# Reshaping a nanobody interface on a STAS/SEC14 domain protein

The target is a STAS/SEC14 domain-containing protein from Desulfovibrionaceae, possibly represented here by a single domain. Its site is largely helical and mixes hydrophobic with charged side chains. The binder is a 119-residue nanobody. All structures and binding outcomes are computed predictions, not laboratory measurements.

Target sequence: MAYTQIFTSKNEYLLCITDGVVDDAETFIEWALKLVAKAREARRTRILVDNRTLRLDLSPLDIITFANFLEDQGTAKLGLRLAVLSNPHNPETSRLVETALVNRSASYRSFRSQQEAQEWLLGEPLLSE

Starting binder: QWQLVESGGGLVQAGGSLRLSCTASGFNFIIYNFGWYRQTAGNEREWVAFIPLVEPPEYADSVKGRFTISRDNAKNTVYLQMNSLKPEDTAVYYCAAGLSSRPDGMSYWGQGTPVTVSS

Predicted complex (target, then binder):
């Protein structure tokens, strides 16, 4: 299955809207690398990711494979900060993705509220557990 | 079915330049790291240059400042620009691809393109 990824540059952040299905680690890696490339092209380090209509059909192994790959490539050194609006029908998958990335020092946090996501994204870095 | 095809090799005089190309098909180019390697008769294949997905390119000491690796995701192509060529650069040059961020983690190999640098 395919997904669409639409980017819009806002005054203070890059907006990424994803719709469709991601059903394996390779596809999720592709999604992440396209996001990284666009953020670098736009010279933005703060990204609001709207994945509310994105279905993540990923096993825990897929999630760990994805997170390990990004860590191996050194993406955390890019200084990106991601606030993610996750799909409410995938709460467990969203939690596992966040845990895997945060454990690997990514600045990545899921939200249900767009206002809370924007406040976290645009404020001083919060100390996350 | 995956494929890596090198081109651009040939005969050049010392001090000259060549640009090698490596066109990939049959796998998702954007998620792969790429490298160039070379082999002379009777010797082991040696690493030349590596372009990871995120970090800057890396080069063997023997080619730093003379060779430049680059990639064009739109054309599924990796390049090796070789300047100030020396006779000791004479070799068969191979393109390789892998998911590892390290040059020793290559999974796919091309057939090679010969380069001869004459005195």

Numbering runs sequentially along each chain, rather than by an antibody scheme.

In the binder's CDR1 loop, Ile31 lies against target Glu26, Ile29, Glu30 and Leu33, and Ile30 against target Lys34. Binder Asn28 and Asn33 hydrogen-bond to target Glu30 and Gln73, respectively. In CDR2, Leu53 contacts target Leu33, Phe69 and Gln73, Val54 contacts target Gln73, Thr75 and Leu78, and Glu55 pairs with target Lys77. In CDR3, Leu99 meets target Phe69 and Gln73, while Ser101 engages target Asp72 and Gln73.

Each mutant is built from and compared with the reference, the best design so far.

## 1. I31M/E55A/S101D

Predicted binding after I31M/E55A/S101D deteriorates sharply. The mutant cannot be placed reliably, so only the old contacts offer clues. Binder Ala55 cannot keep the salt bridge to target Lys77, and binder Asp101 may repel target Asp72.

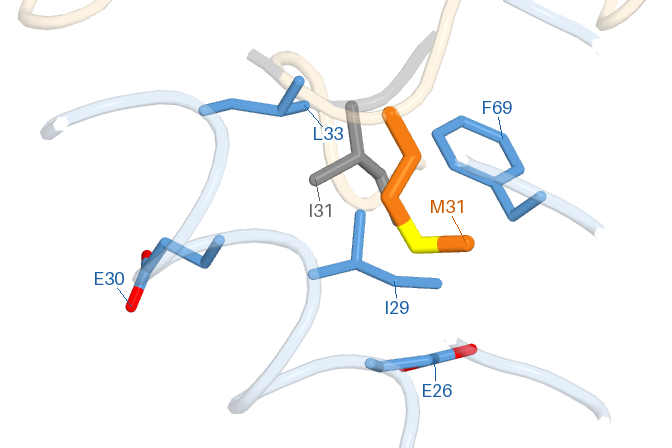
I31M with target Glu26, Ile29, Glu30 and Leu33, showing the old side chain in gray, the new in orange and target residues in blue. Here and below, any dashes link polar atoms that lie close in one sampled model; the description keeps to bonds found in a majority of the models.

## 2. L53F/E55R/L99A

Were the binder to take on L53F/E55R/L99A, the predicted result would be a large loss of binding. No dependable complex emerges. Both replaced leucines touch target Phe69 in the reference, so hydrophobic packing plausibly suffers, while binder Arg55 would bring a like charge toward target Lys77.

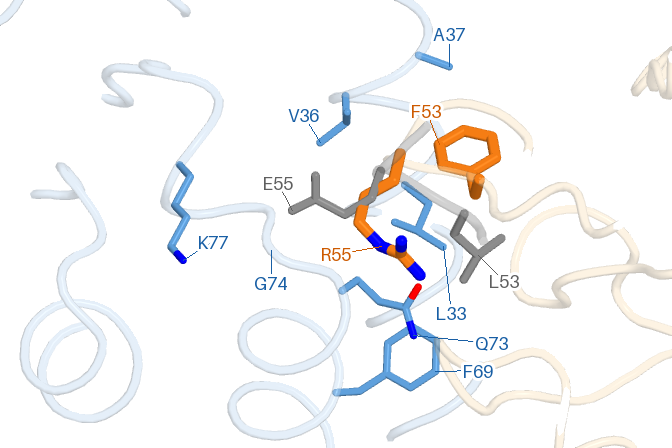
L53F/E55R with target Leu33, Phe69, Gln73 and Lys77.

## 3. V54L/E55D/S101I

With V54L/E55D/S101I installed, the nanobody is expected to be an inferior binder. Its Asp55 preserves the salt bridge to target Lys77, and its Leu54 trades contact with target Leu78 for a backbone hydrogen bond to target Arg40. Binder Ile101 loses serine's hydrogen bonds to target Asp72, and binder Asn33 releases target Gln73. These polar losses may explain the decline.

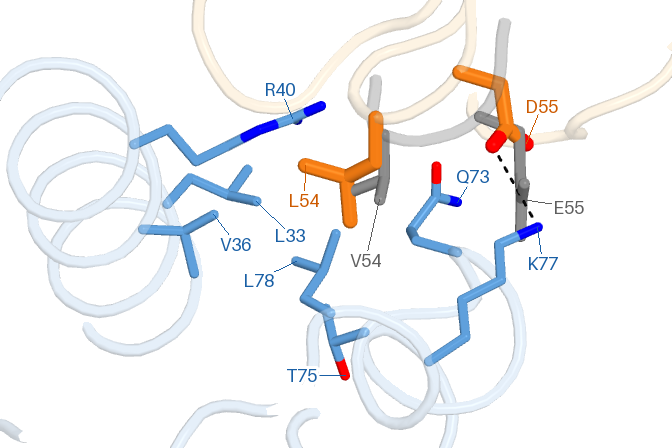
V54L/E55D with target Arg40, Gln73, Thr75, Lys77 and Leu78.

## 4. E55L/S100R/S101N

E55L/S100R/S101N, placed in the reference, appears favorable to modelled binding. Where binder Ser100 only grazes the target, Arg100 forms a salt bridge with target Asp72. Binder Asn101 hydrogen-bonds to the backbone of target Asp72 and Gln73, and binder Leu55 replaces the charge pair at target Lys77 with packing. Together these apparently outweigh the loss of target Glu30 by binder Asn28 and Ile31. This mutant becomes the reference.

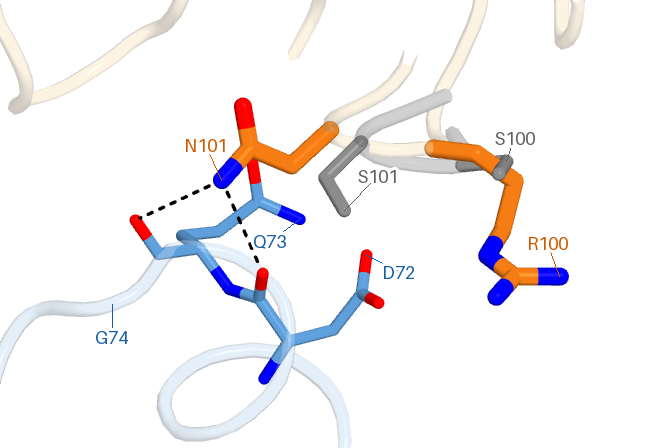
S100R/S101N with target Asp72, Gln73 and Gly74.

## 5. L53Y/R100Y/N101T

Computed binding after L53Y/R100Y/N101T falls steeply. Binder Tyr100 touches target Asp72 but offers no charge to pair with it, and binder Thr101 loses asparagine's bonds to the target backbone. Binder Tyr53 leaves target Phe69 and Gln73 for Ala37, while binder Val54 loses target Gln73, Thr75 and Leu78. The larger ring at 53 may displace CDR2.

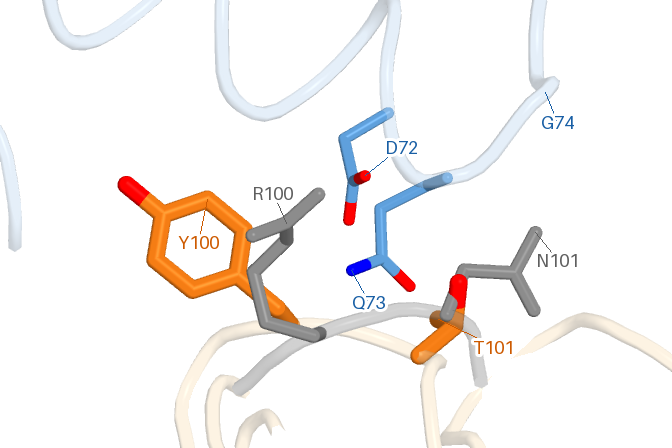
R100Y/N101T with target Asp72, Gln73 and Gly74.

## 6. N33Y/V54W/N101R

Adopting N33Y/V54W/N101R would bring a severe loss of predicted binding. The mutant's placement is uncertain. In the reference, all three positions contact target Gln73, and binder Val54 also fits against target Val36, Thr75 and Leu78. Every swap adds bulk, so crowding is a reasonable inference.

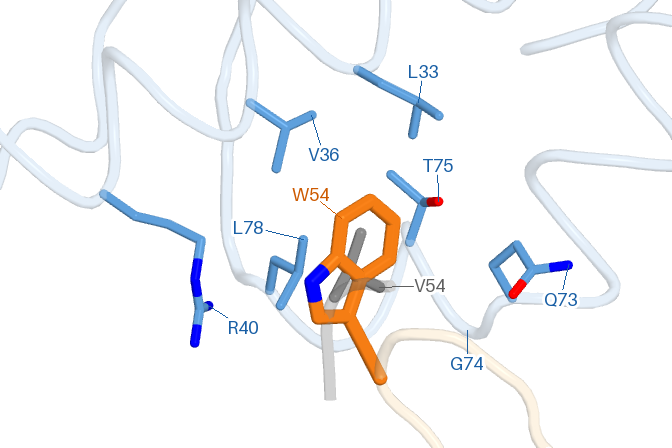
V54W with target Val36, Gln73, Thr75 and Leu78.

## 7. I31L/L53D/N101K

Carrying I31L/L53D/N101K, the nanobody is predicted to be a far poorer binder. It has no trustworthy docked structure. Binder Asp53 would put a charge beside target Leu33 and Phe69, where shedding water is probably costly, although the other swaps may contribute.

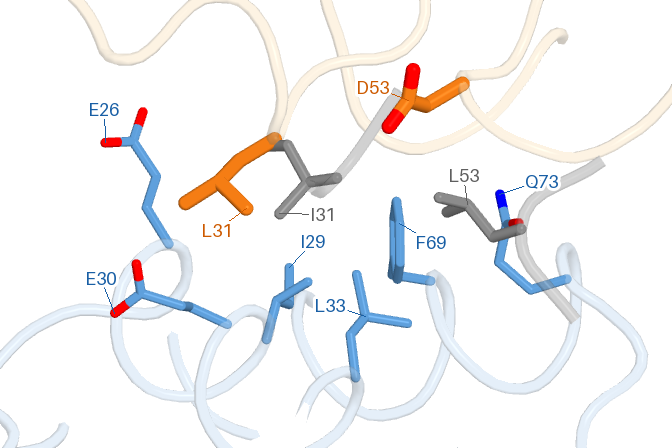
I31L/L53D with target Ile29, Leu33, Phe69 and Gln73.

## 8. I31N/L53Q/L99M

I31N/L53Q/L99M seems strongly unfavorable to computed binding. Binder Asn31 hydrogen-bonds to the backbone of target Glu26 and Glu30 but leaves target Leu33. Binder Gln53 likewise bonds to target Gln73 but leaves target Phe69. Binder Met99 keeps leucine's contacts, while the salt bridge to target Asp72 and the packing at target Lys77 disappear. The new hydrogen bonds apparently cannot repay these losses.

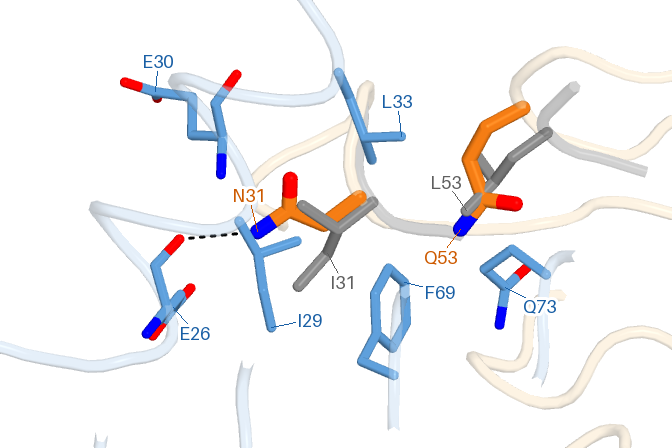
I31N/L53Q with target Glu26, Glu30, Leu33, Phe69 and Gln73.

## 9. I31L/V54A/L55V

Modelled binding after I31L/V54A/L55V deteriorates greatly. No reliable arrangement is found, although every swap stays aliphatic. The shorter binder Ala54 and Val55 may fall short of target Leu78 and Lys77, and altered branching at binder position 31 may fit the target helix less well.

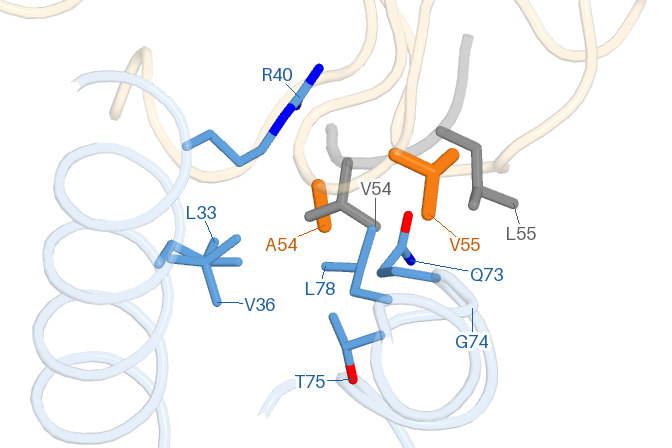
V54A/L55V with target Val36, Gln73, Thr75 and Leu78.

## 10. N33L/L53T/N101L

Were the binder to acquire N33L/L53T/N101L, a large loss of binding would be expected. Binder Leu33 and Leu101 lose the asparagines' hydrogen bonds and merely brush target Gln73 and Asp72, respectively. Binder Thr53 bonds to target Gln73 but no longer reaches target Phe69. Polar and nonpolar groups thus seem mismatched to their surroundings.

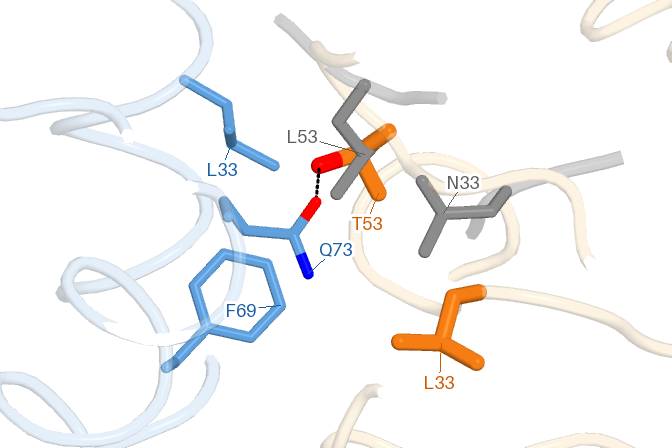
N33L/L53T with target Leu33, Phe69 and Gln73.

## 11. I30L/F34M/P56E

With I30L/F34M/P56E installed, the nanobody is predicted to be a superior binder. Its Glu56 forms a salt bridge with target Arg40, where proline has no lasting contact. Binder Leu30 shifts from target Lys34 to Glu30, which binder Ile31 also regains, and binder Met34 makes no steady contact. The added charge pair is a plausible cause, though it is not tested alone. This mutant becomes the reference.

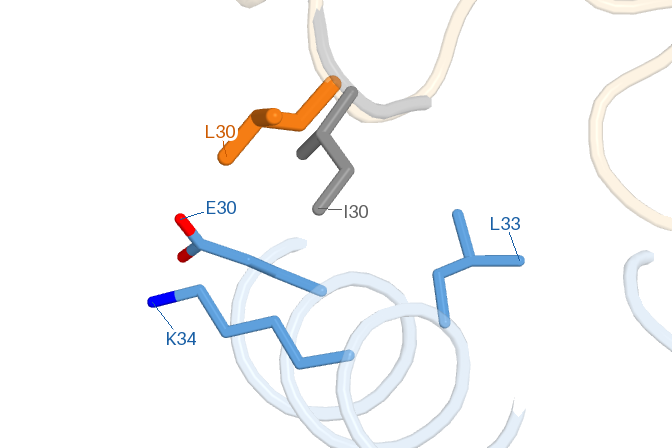
I30L with target Glu30, Leu33 and Lys34.

## 12. L30I/N33D/L55Y

In the reference, L30I/N33D/L55Y appears highly unfavorable to predicted binding. The complex cannot be modelled with confidence. Binder Ile30 is tolerated in earlier references, so suspicion falls on the charge of binder Asp33 near target Gln73, or the bulk of binder Tyr55 near target Lys77.

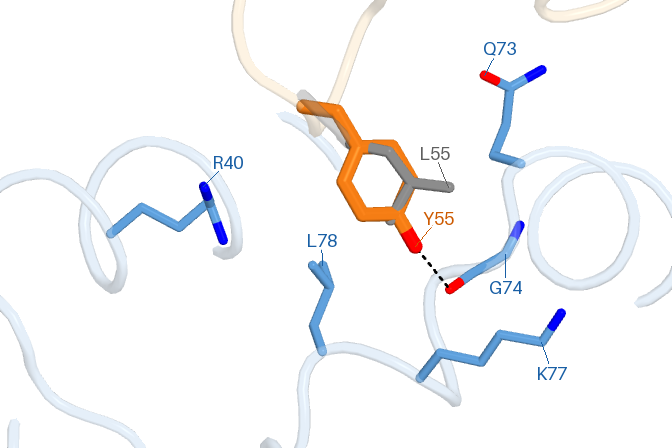
L55Y with target Gly74, Lys77 and Leu78.

## 13. L99K/N101M/S107D

Predicted binding after L99K/N101M/S107D deteriorates. Binder Lys99 retains leucine's contacts with target Phe69 and Gln73, and binder Asp107 has no consistent partner. Binder Met101 still touches target Gln73 but loses the hydrogen bonds there and at target Asp72, a likely cost. Binder Asn28 also loses a bond to target Glu26.

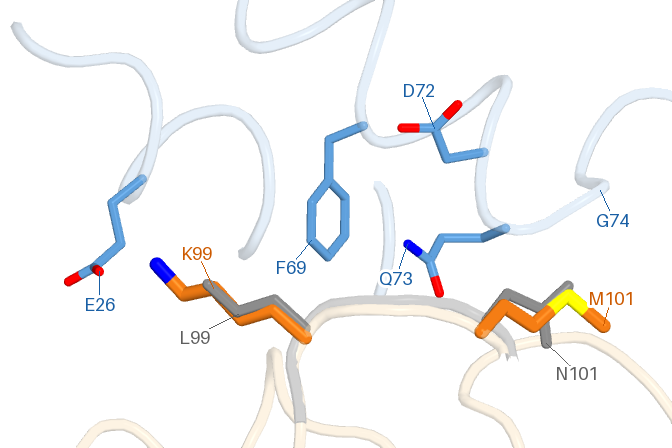
L99K/N101M with target Phe69, Asp72 and Gln73.

## 14. V54T/E56L/L99P

Taking on V54T/E56L/L99P would greatly weaken computed binding. Binder Leu56 forfeits the salt bridge to target Arg40, and binder Pro99 loses target Phe69. Binder Thr54 gains a hydrogen bond to the backbone of target Gln73 but keeps its packing only at target Val36. Binder Asn101 also releases target Asp72, so the damage is probably shared between CDR2 and CDR3.

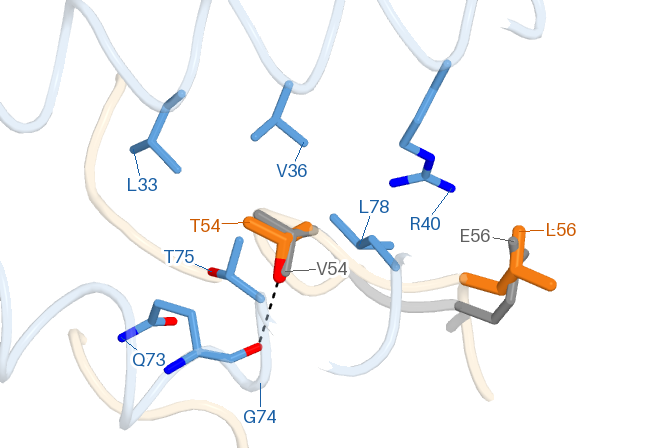
V54T/E56L with target Val36, Arg40, Gln73 and Leu78.

## 15. L30I/L53F/R100K

With L30I/L53F/R100K in place, the nanobody is expected to bind far less well. Its Phe53 abandons target Phe69 and Gln73 for Ala37, as tyrosine does in mutant 5, again suggesting that a ring fits poorly. Binder Val54 loses target Val36, while binder Ile30 adds target Lys34. Binder Lys100 only skims target Asp72, but so does arginine in the current reference.

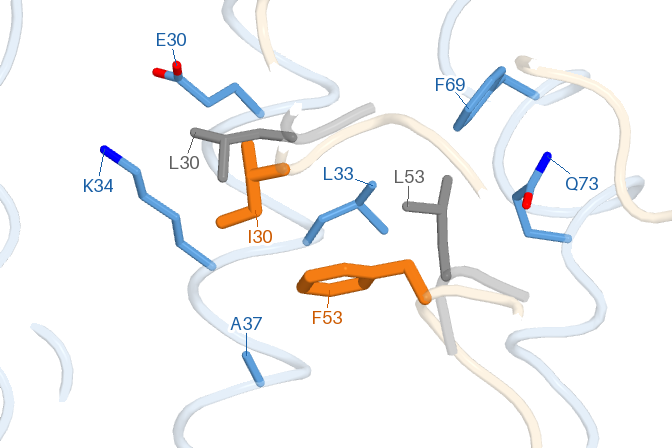
L30I/L53F with target Glu30, Leu33, Lys34, Ala37 and Phe69.

## 16. L53N/L99I/N101F

L53N/L99I/N101F seems very unfavorable to modelled binding. Binder Asn53 retains only target Leu33, and binder Phe101 rests against target Gln73 without hydrogen bonds. Binder Ile31 also slips from target Glu26 and Glu30. Since binder Ile99 preserves leucine's contacts, the other two swaps are the likelier causes.

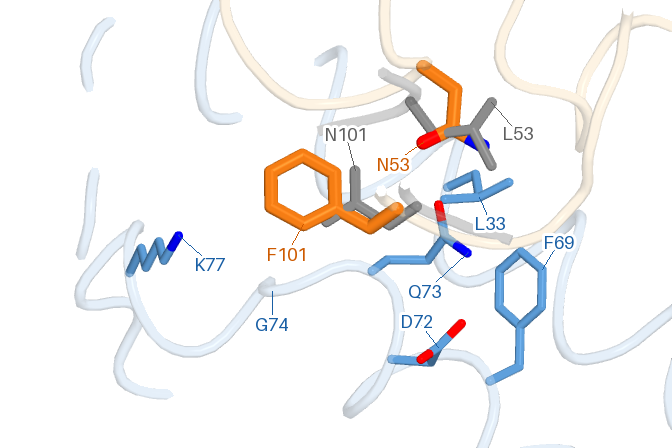
L53N/N101F with target Leu33, Phe69, Asp72 and Gln73.

## 17. L30F/G105L/S107D

Predicted binding after L30F/G105L/S107D improves. Binder Phe30 spreads across target Glu30, Leu33 and Lys34, where leucine reaches only the first. Binder Arg100 gains packing against target Asp72, although binder Asn101 loses a bond to that residue's backbone and binder Ile31 loses target Glu30. The ring's broad surface may explain the gain. Binder Leu105 and Asp107 make no persistent contact, but indirect effects remain possible. This mutant becomes the reference.

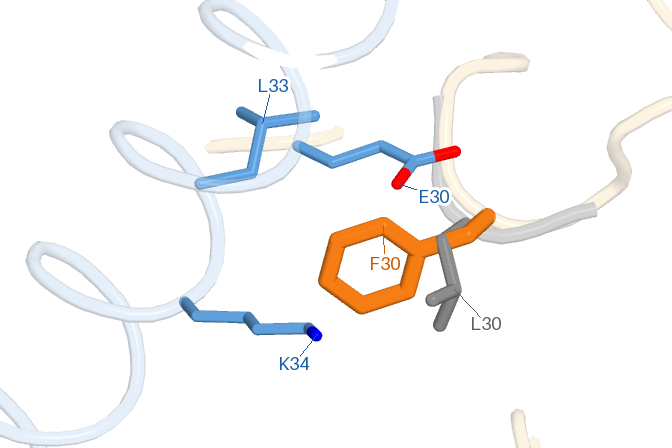
L30F with target Glu30, Leu33 and Lys34.

## The resulting design

Mutant 17 is the best overall and carries I30F/F34M/E55L/P56E/S100R/S101N/G105L/S107D relative to the start. Its predicted binding is far better than the starting binder's, and its interface is modelled with confidence.

Final binder: QWQLVESGGGLVQAGGSLRLSCTASGFNFFIYNMGWYRQTAGNEREWVAFIPLVLEPEYADSVKGRFTISRDNAKNTVYLQMNSLKPEDTAVYYCAAGLRNRPDLMDYWGQGTPVTVSS

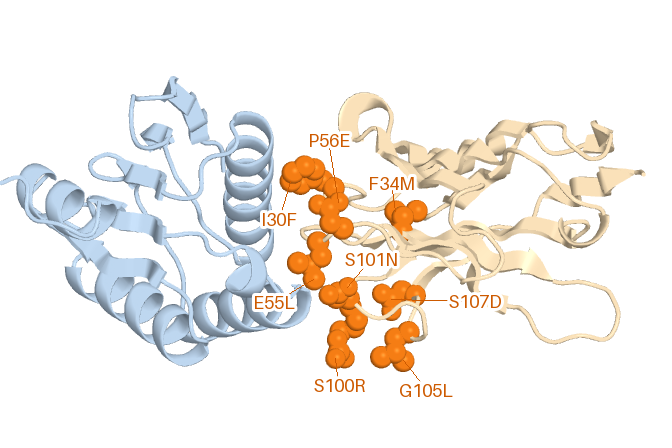
The whole final complex, with the target pale blue, the binder pale orange and side chains that differ from the start as orange spheres.

## What this target wants from a binder

Because the swaps come in groups, preferences at single positions are inferences. The predictions favor an aliphatic center: binder Ile31 against target Ile29 and Leu33, binder Leu53 between target Leu33 and Phe69, and binder Val54 against target Val36 and Leu78. Beside it, they favor hydrogen bonds to target Gln73 from binder Asn33 and the backbone of binder Leu99, with a small, neutral, polar residue, asparagine or serine, at binder position 101 next to target Asp72.

At the rim, they favor a broad hydrophobic ring at binder position 30, leucine at 55 alongside target Lys77, and complementary charges: binder Glu56 for target Arg40 and, less consistently, binder Arg100 for target Asp72. They disfavor aromatic or polar residues at binder position 53, changes of shape or polarity at 31 and 54, replacement of the amide at 33, and hydrophobic or charged side chains at 101.